# Designing a minibinder for a SoxYZ-like carrier

The target is a quinoprotein dehydrogenase-associated SoxYZ-like carrier from Rhodospirillales.

Target sequence: MPFSRFLTVLRTGLLAGLLAGPVLAGPAAAFEVPYKDFYDELKRFEPRPGTERLALRTSLRAKDRNAELGPVEMRILTADGPQPVPVDAKNAFALPLNPAWVEEGARIELNQDPERFEIRVQVGMKLDDPTRFSYADVVAAFGQFDAVIGKEAGFFAFAVPSAKVLRVQCGTGCTATLAGPKGESTIAADDRGRVNIPKERRLLKENPTITLSRPALWTSISTKDSGTRD

Starting minibinder: GIKLWEPEPGIFILDFDGYSEEEAERLFEMAYNQLASFLSFLYMIENDDGENFQFIIEVEQLGPRRWRMTVIKEDLN

A model of the two together, with the target as the first chain:
Amino acid sequence: MPFSRFLTVLRTGLLAGLLAGPVLAGPAAAFEVPYKDFYDELKRFEPRPGTERLALRTSLRAKDRNAELGPVEMRILTADGPQPVPVDAKNAFALPLNPAWVEEGARIELNQDPERFEIRVQVGMKLDDPTRFSYADVVAAFGQFDAVIGKEAGFFAFAVPSAKVLRVQCGTGCTATLAGPKGESTIAADDRGRVNIPKERRLLKENPTITLSRPALWTSISTKDSGTRD
Amino acid sequence: GIKLWEPEPGIFILDFDGYSEEEAERLFEMAYNQLASFLSFLYMIENDDGENFQFIIEVEQLGPRRWRMTVIKEDLN
């Protein structure tokens, strides 16, 4: 048999769509999408056993990385009337996950074209104390993060990089002091106001206590090395 | 059976030994669908860092019942 070759390209971005519902043209450029589209994407992040150390921050981000997404307004149009969904100044929100609204064909009303934005989920470490935690807690959160990613990757779990860094959003000028048995060290926030605490064998052995100069606003775990752009 | 290894960072090879063309096609379709679902998930959680990448999947027949899938991760910036 003659040899056959196939080339297939899969891209991120092409697979992350919240799209395709009919757009309603109201007097004020209102847009609608099926509630099910948001529900199906966010249901994947529903808390479950083995994620107790993780915290989620859900937001809307402009698809064009050079554009800013203005304030987004969101309501769920249900059989019992509109249900507002608070959206903060950074376009973060918490969508109620209600299967009855999926069954009734509820819709989400937006003040902006849904083609302009996408859902972002930041998976971070849950902080009981926003200023103080142990490195052991960071490592435990990395373990739970890796388990979630591995389960979602399924057949491709072998190809998934592991957690590398905890990014702590605490603002410009924020510092973290890592106090261990051999002394202290300091990590300064980057130009985006994030203290980047890396996964390192030395820190694992020393298990320092980490104290922030300012309370954390949120955290995120990343599989990129410390100091990687963005 | 299926054998998997990473010869270089970001390059993964899956060899499928003992499968007919029809069986191999079904396995490739399942792998494609799983990867697409996972990329959607990963994009949602890694988007904050501005990460943009693609997977290039090549499939070739190595013998009458031997198949190779090569998966290459590329950053798109």

Every structure and outcome here is a model's prediction, and none has been checked in the lab.

## The first helix and its neighbors

Quick check on S40L/N47W/Q61P: predicted gain, loss, or wash? A wash against the starting design, which remains the reference, our best so far. L40 adds target L14 to its contact with L15. In the loop after the helix, W47 leans on target R61 but gives up hydrogen bonds to R61 and E118. P61 still touches target F3. Added packing may offset lost hydrogen bonding.

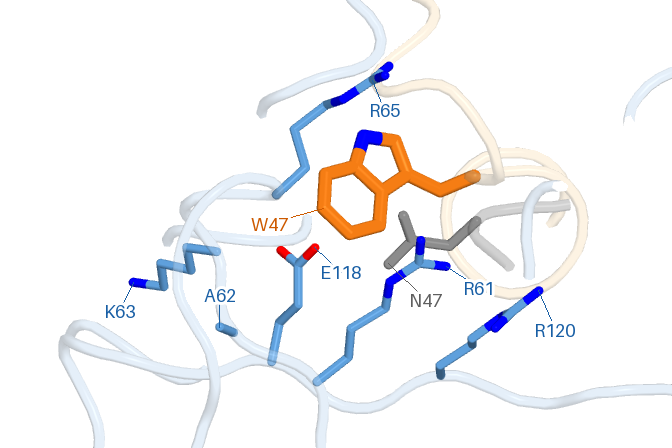
N47W near target R61, E118 and R120, with the old side chain gray, the new one orange and target residues blue, as in all close-ups. Each close-up shows one of several predicted models, with close polar atoms joined by dashes; the text counts only contacts that most of the models share.

How does F41N/N52T/I56S look for binding? Poor: predicted binding deteriorates, and the model cannot place the variant with confidence. The binder's F41 had rested against target R44, F45, I149 and E152, while N52 hydrogen-bonded to target T12 and I56 made only glancing contact. Replacing a large aromatic ring with a small amide is the likeliest problem, though it is not tested alone.

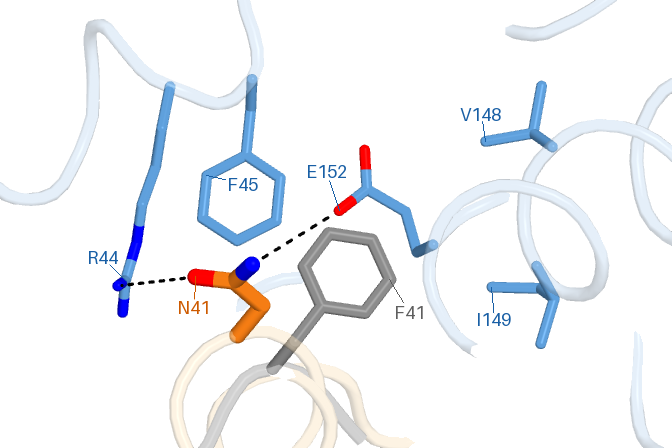
F41N beside target R44, F45, I149 and E152.

Tighter or looser binding after L4H/F38E/F41M? Much looser, the model predicts, with no reliable pose. The binder's L4 had touched target F158, and F38 had nestled among target I149, E152, A153 and V160. Glutamate would bring charge into that largely greasy site, next to another acid, just as the ring at binder position 41 disappears.

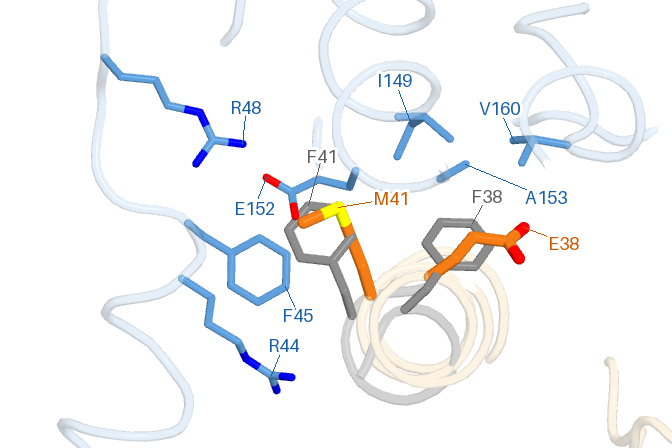
F41M and F38E near target F45, I149, E152 and V160.

## The loop and the outer contacts

Is L4H/L14Y/N47R a predicted gain, loss, or wash? A wash. H4 nearly loses touch with target F158, and Y14 trades target F155 for F156. R47 forms a salt bridge with target E118 but sits near the like charge of R61, so the effects may cancel. Since L4H is tolerated here, the helix edits probably explain the previous loss.

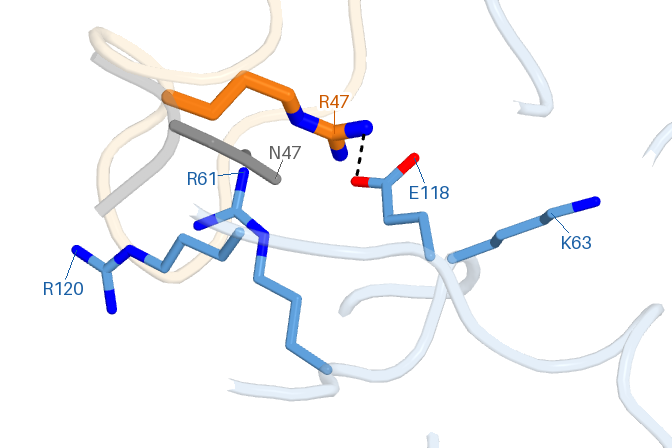
N47R among target R61, K63, E118 and R120.

How does E51D/E60D look for binding? Unremarkable, with predicted binding unchanged. The shorter D51 adds a salt bridge to its contact with target K224, while D60, on the third strand, withdraws from target R5. A new ion pair does not guarantee a better design.

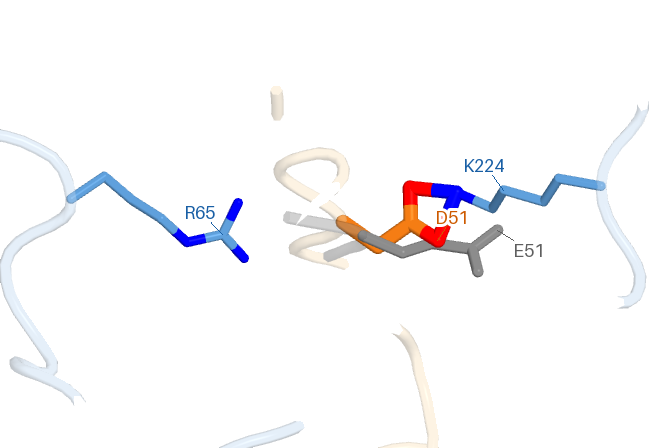
E51D near target R65 and K224.

## Along the helix

Tighter or looser after Q34S/M44L/I45F? Predicted looser, with no trustworthy pose. The binder's Q34 had lain against target F155 and F156, M44 against target E41, F45 and I119, and I45 against target F45, V121 and F145. The last two stay hydrophobic, so shape may matter, but the edits cannot be separated.

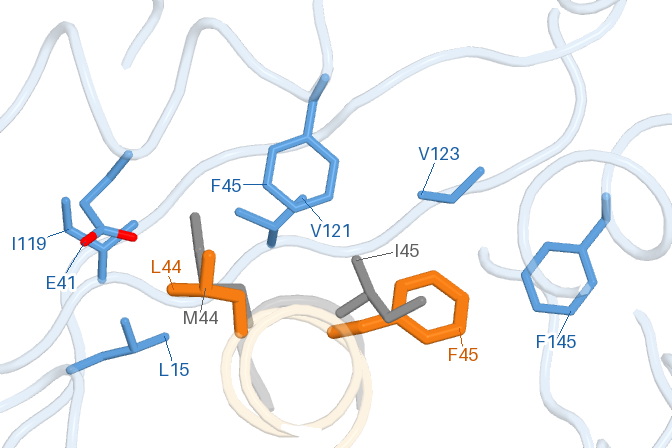
M44L and I45F near target F45, I119, V121 and F145.

What about S40K/F41D/I57L: gain, loss, or wash? A predicted loss, again without a convincing placement. The binder's S40 had touched target L15, and I57 had paired with the target's strand at T8 while contacting L10. Aspartate at binder position 41 is the main suspect, removing the ring and putting negative charge near target E152.

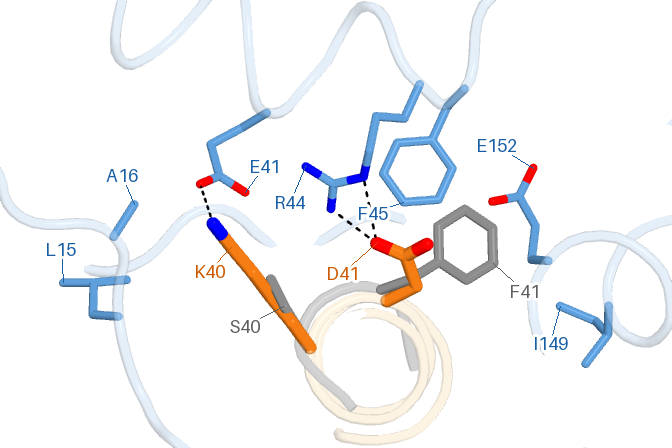
F41D and S40K near target L15, R44, F45 and E152.

How does M44K/N47H look? Predicted binding holds steady. K44 keeps methionine's contact with target F45 and forms a salt bridge with target E41, while H47 preserves the hydrogen bond to target E118. Lysine's long carbon chain can plausibly stand in for methionine when its charged tip finds a partner.

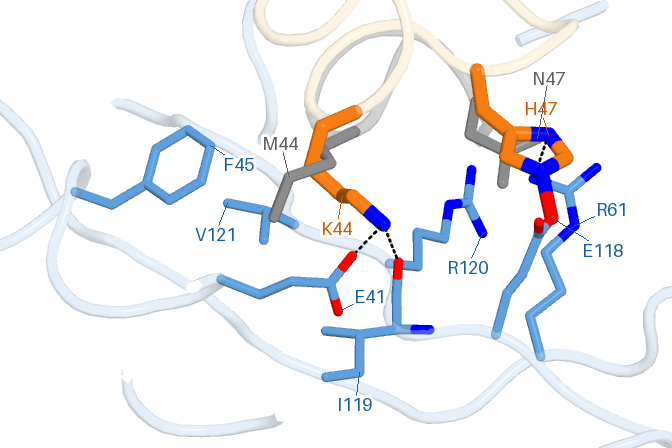
M44K and N47H near target E41, F45, E118 and R120.

Tighter or looser after Q34S/F41K? Far looser by prediction, and the pose is uncertain. Serine offers less surface to target F155 and F156, and lysine cannot reproduce the flat ring beside target F45. Every variant that replaces the binder's F41 has lost so far, although Q34S also appeared in an earlier loss.

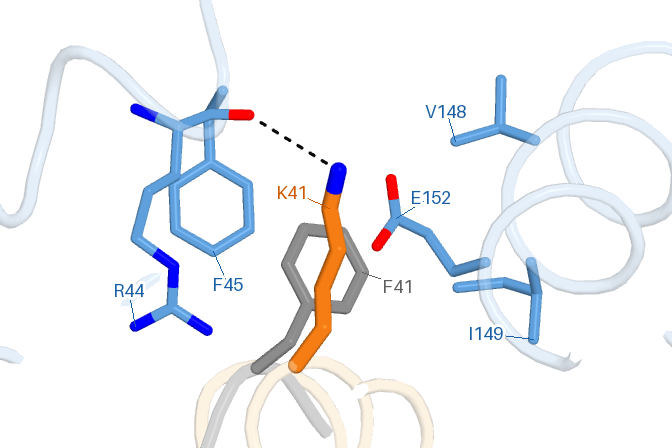
F41K beside target R44, F45, I149 and E152.

## The strands and nearby sites

Gain, loss, or wash for E58K/L76Q? The model calls it a wash. On the third strand, K58 touches target F6 where glutamate touched L7. Near the binder's end, Q76 hydrogen-bonds to target R11, which leucine had simply rested against. Both positions appear permissive.

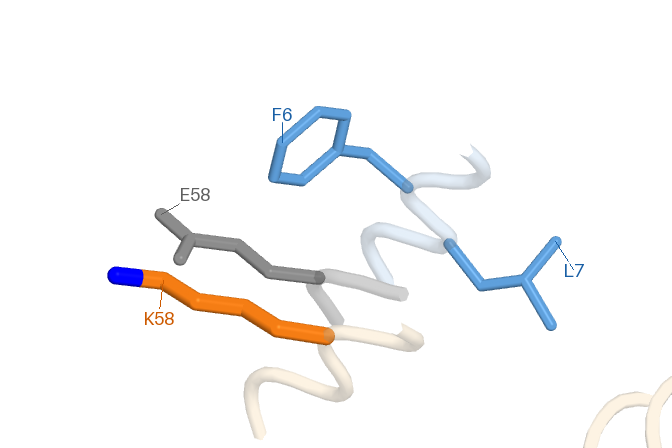
E58K beside target F6 and L7.

How does F12R/G50D look for binding? Promising: predicted binding improves, and this variant becomes the reference. On the second strand, R12 keeps contact with target F158 but loses A159. In the loop, D50 exchanges glycine's backbone hydrogen bond to target R65 for a salt bridge with R192. An acid suits this arginine-rich patch, but neither edit can claim the gain alone.

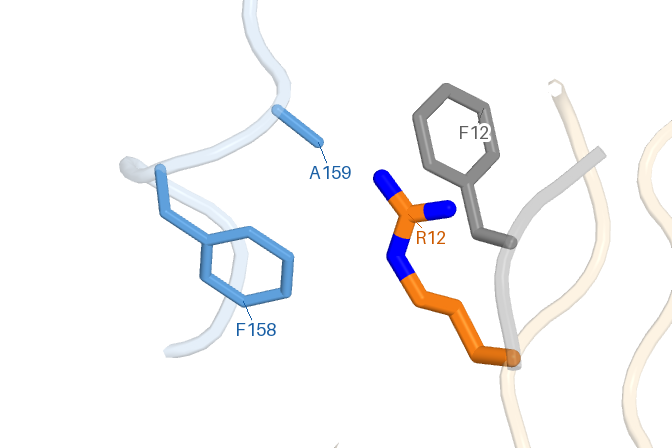
F12R beside target F158 and A159.

Tighter or looser after Q34E/F53W? Looser than the new reference, the model says. E34 keeps the hydrogen bond to target F155's backbone and adds packing nearby, while the third strand's W53 gains contact with target T12 and P161. However, the pose shifts, and the binder's Y32 loses its hold on target F6 and T8. Local gains may come at the expense of overall fit.

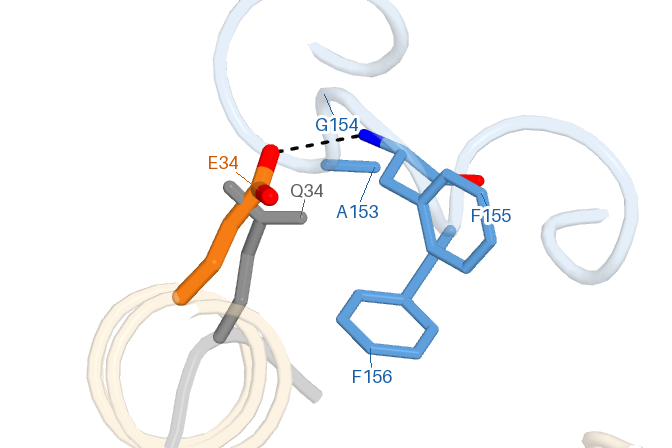
Q34E near target G154, F155 and F156.

## The acidic loop and the helix face

Is A31M/D49E a gain, loss, or wash? A predicted wash. M31 reaches from the helix onto target F155 and F156, which alanine only grazed. E49 keeps the salt bridge to target R120 but drops the one to R61, perhaps offsetting the extra packing.

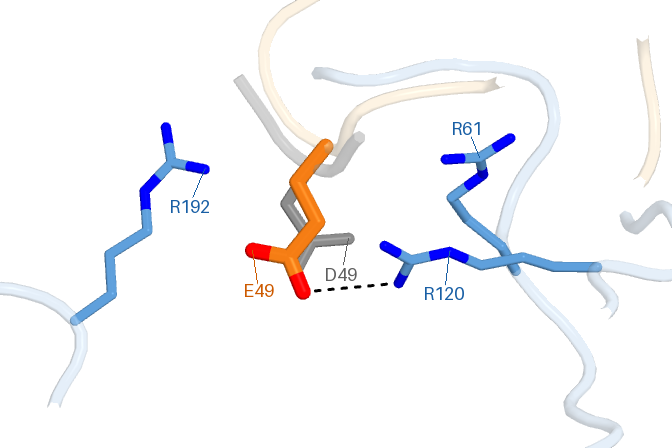
D49E near target R61, R120 and R192.

How does A36E/E51Q look? Unremarkable, with predicted binding about level despite a shifted pose. E36 loses alanine's contact with target L10, and neutral Q51 gives up the salt bridge with target K224. Neither interaction seems essential, though new contacts elsewhere, such as the binder's F55 against target F156, may compensate.

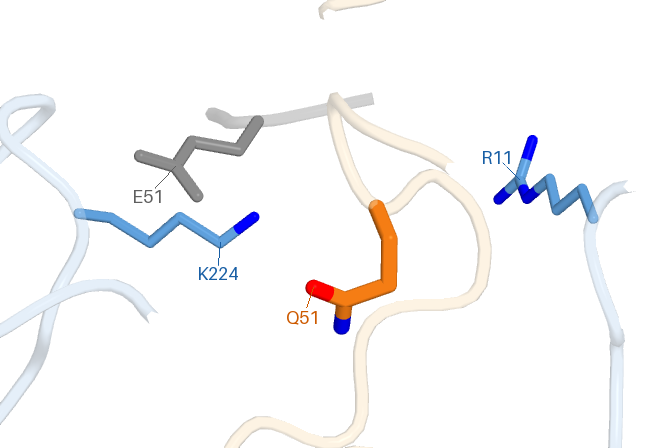
E51Q near target R11 and K224, with the old binder laid onto the new pose.

Tighter or looser after F38L/D50G? Neither, really, in the prediction. L38 keeps the ring's contacts with target E152, A153 and V160, losing I149, so a smaller hydrophobe seems acceptable. G50 surrenders the salt bridge with target R192 at no evident net cost, which cautions against crediting D50 for the earlier gain.

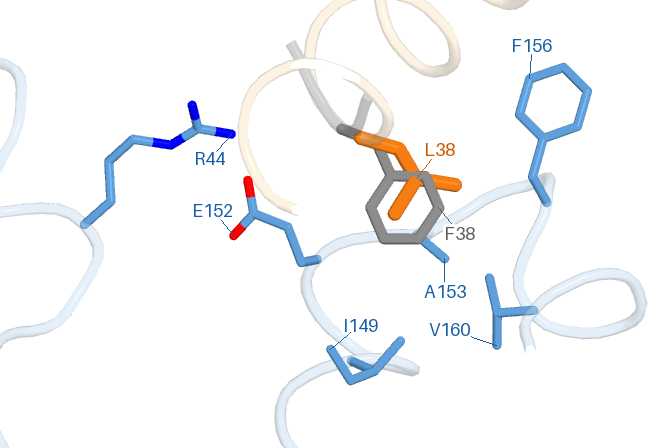
F38L among target I149, E152, A153 and V160.

Gain, loss, or wash for Q34M/G63D? Another predicted wash. M34 loses the hydrogen bond to target F155's backbone, suggesting that bond is dispensable. D63, on the third strand, only brushes target F3, as glycine did.

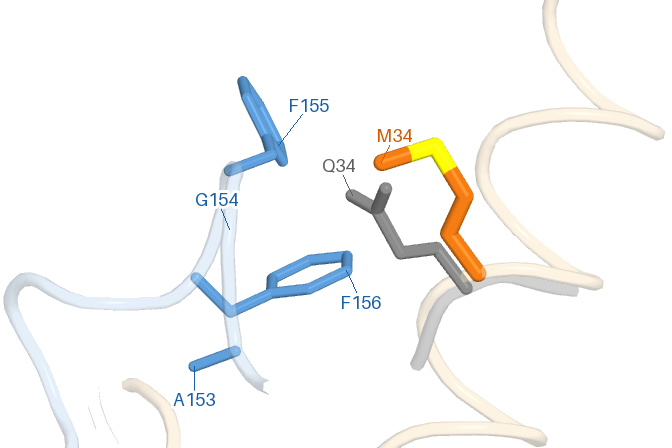
Q34M near target G154, F155 and F156.

How does R12F/F16L/N47I look for binding? Very promising: predicted binding improves greatly, making this the reference. The restored F12 lies against target F156, F158 and A159, where arginine reached only F158. I47 loses asparagine's hydrogen bond to target R65 but packs along R61 and R120, its backbone bonding to R120. Isoleucine plausibly suits the greasy stems of those arginines. Binder position 16 makes no lasting target contact before or after, and no edit's share is isolated.

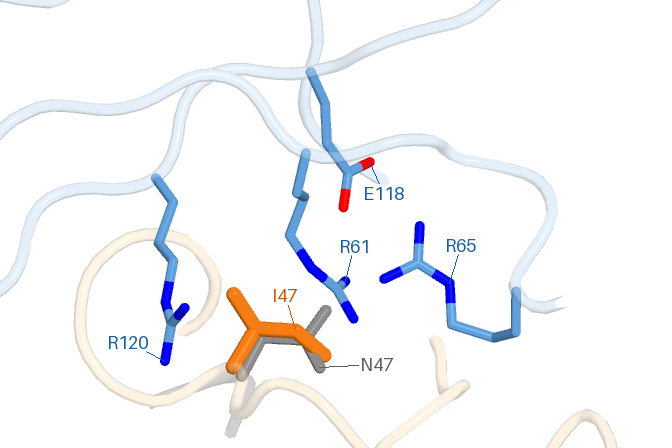
N47I among target R61, R65, E118 and R120.

Tighter or looser after F41L/L42A/D48G? Much looser, by prediction, so the reference stands. L41 still touches target R44, F45 and E152 but misses V148, and A42 loses a faint contact with target I149. G48 forfeits salt bridges to target R120, R192 and R194. Thinner helix packing and lost charge pairing could both contribute.

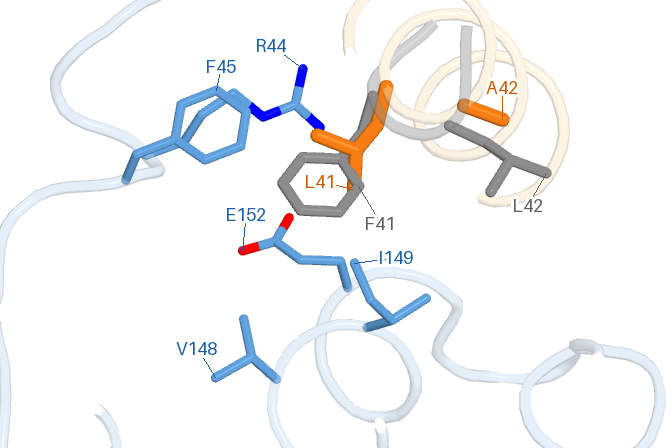
F41L and L42A near target R44, F45, V148 and I149.

## What the target wants

The best design is the R12F/F16L/N47I variant. It differs from the start by F16L/N47I/G50D and has a confidently modelled interface, with much better predicted binding.

Final sequence: GIKLWEPEPGIFILDLDGYSEEEAERLFEMAYNQLASFLSFLYMIEIDDDENFQFIIEVEQLGPRRWRMTVIKEDLN

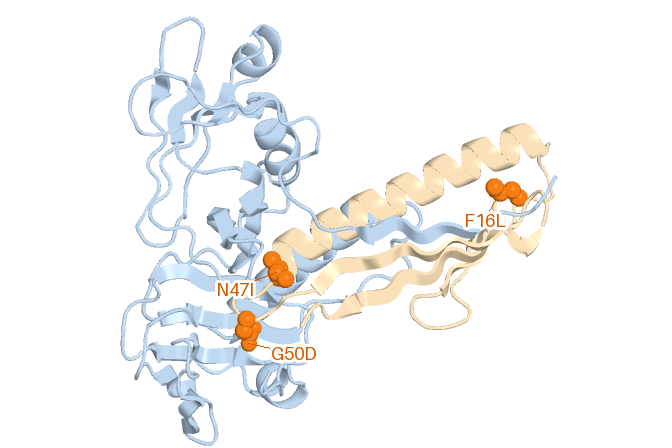
The final complex, with the target pale blue, the binder pale orange and side chains that differ from the start as orange spheres.

The predictions favor a hydrophobic helix face built around phenylalanine at binder position 41, against target R44, F45, V148 and E152. Every replacement fares worse, though always alongside other edits. Binder position 38 accepts phenylalanine or leucine, while M44 and I45 cover target F45, with lysine also tolerated at 44.

They also favor the binder's F12 against target F156, F158 and A159, and I47 along target R61 and R120, a pairing that arrives together with F16L. The best design keeps an acidic loop at positions 48 to 51 facing the target's basic residues. D48 looks the most worth preserving, since the charges at 50 and 51 can each go without a net loss. The binder's F55, I57, V59 and Q61 pair by their backbones with the target's strand from S4 to L10, and nearby outer side chains appear flexible.

The changes to avoid, on these predictions, are removing the ring at binder position 41 and, more tentatively, placing an acid at 38, serine at 34 or glycine at 48. The pairs M44L/I45F and Q34E/F53W also appear only in variants that fare worse.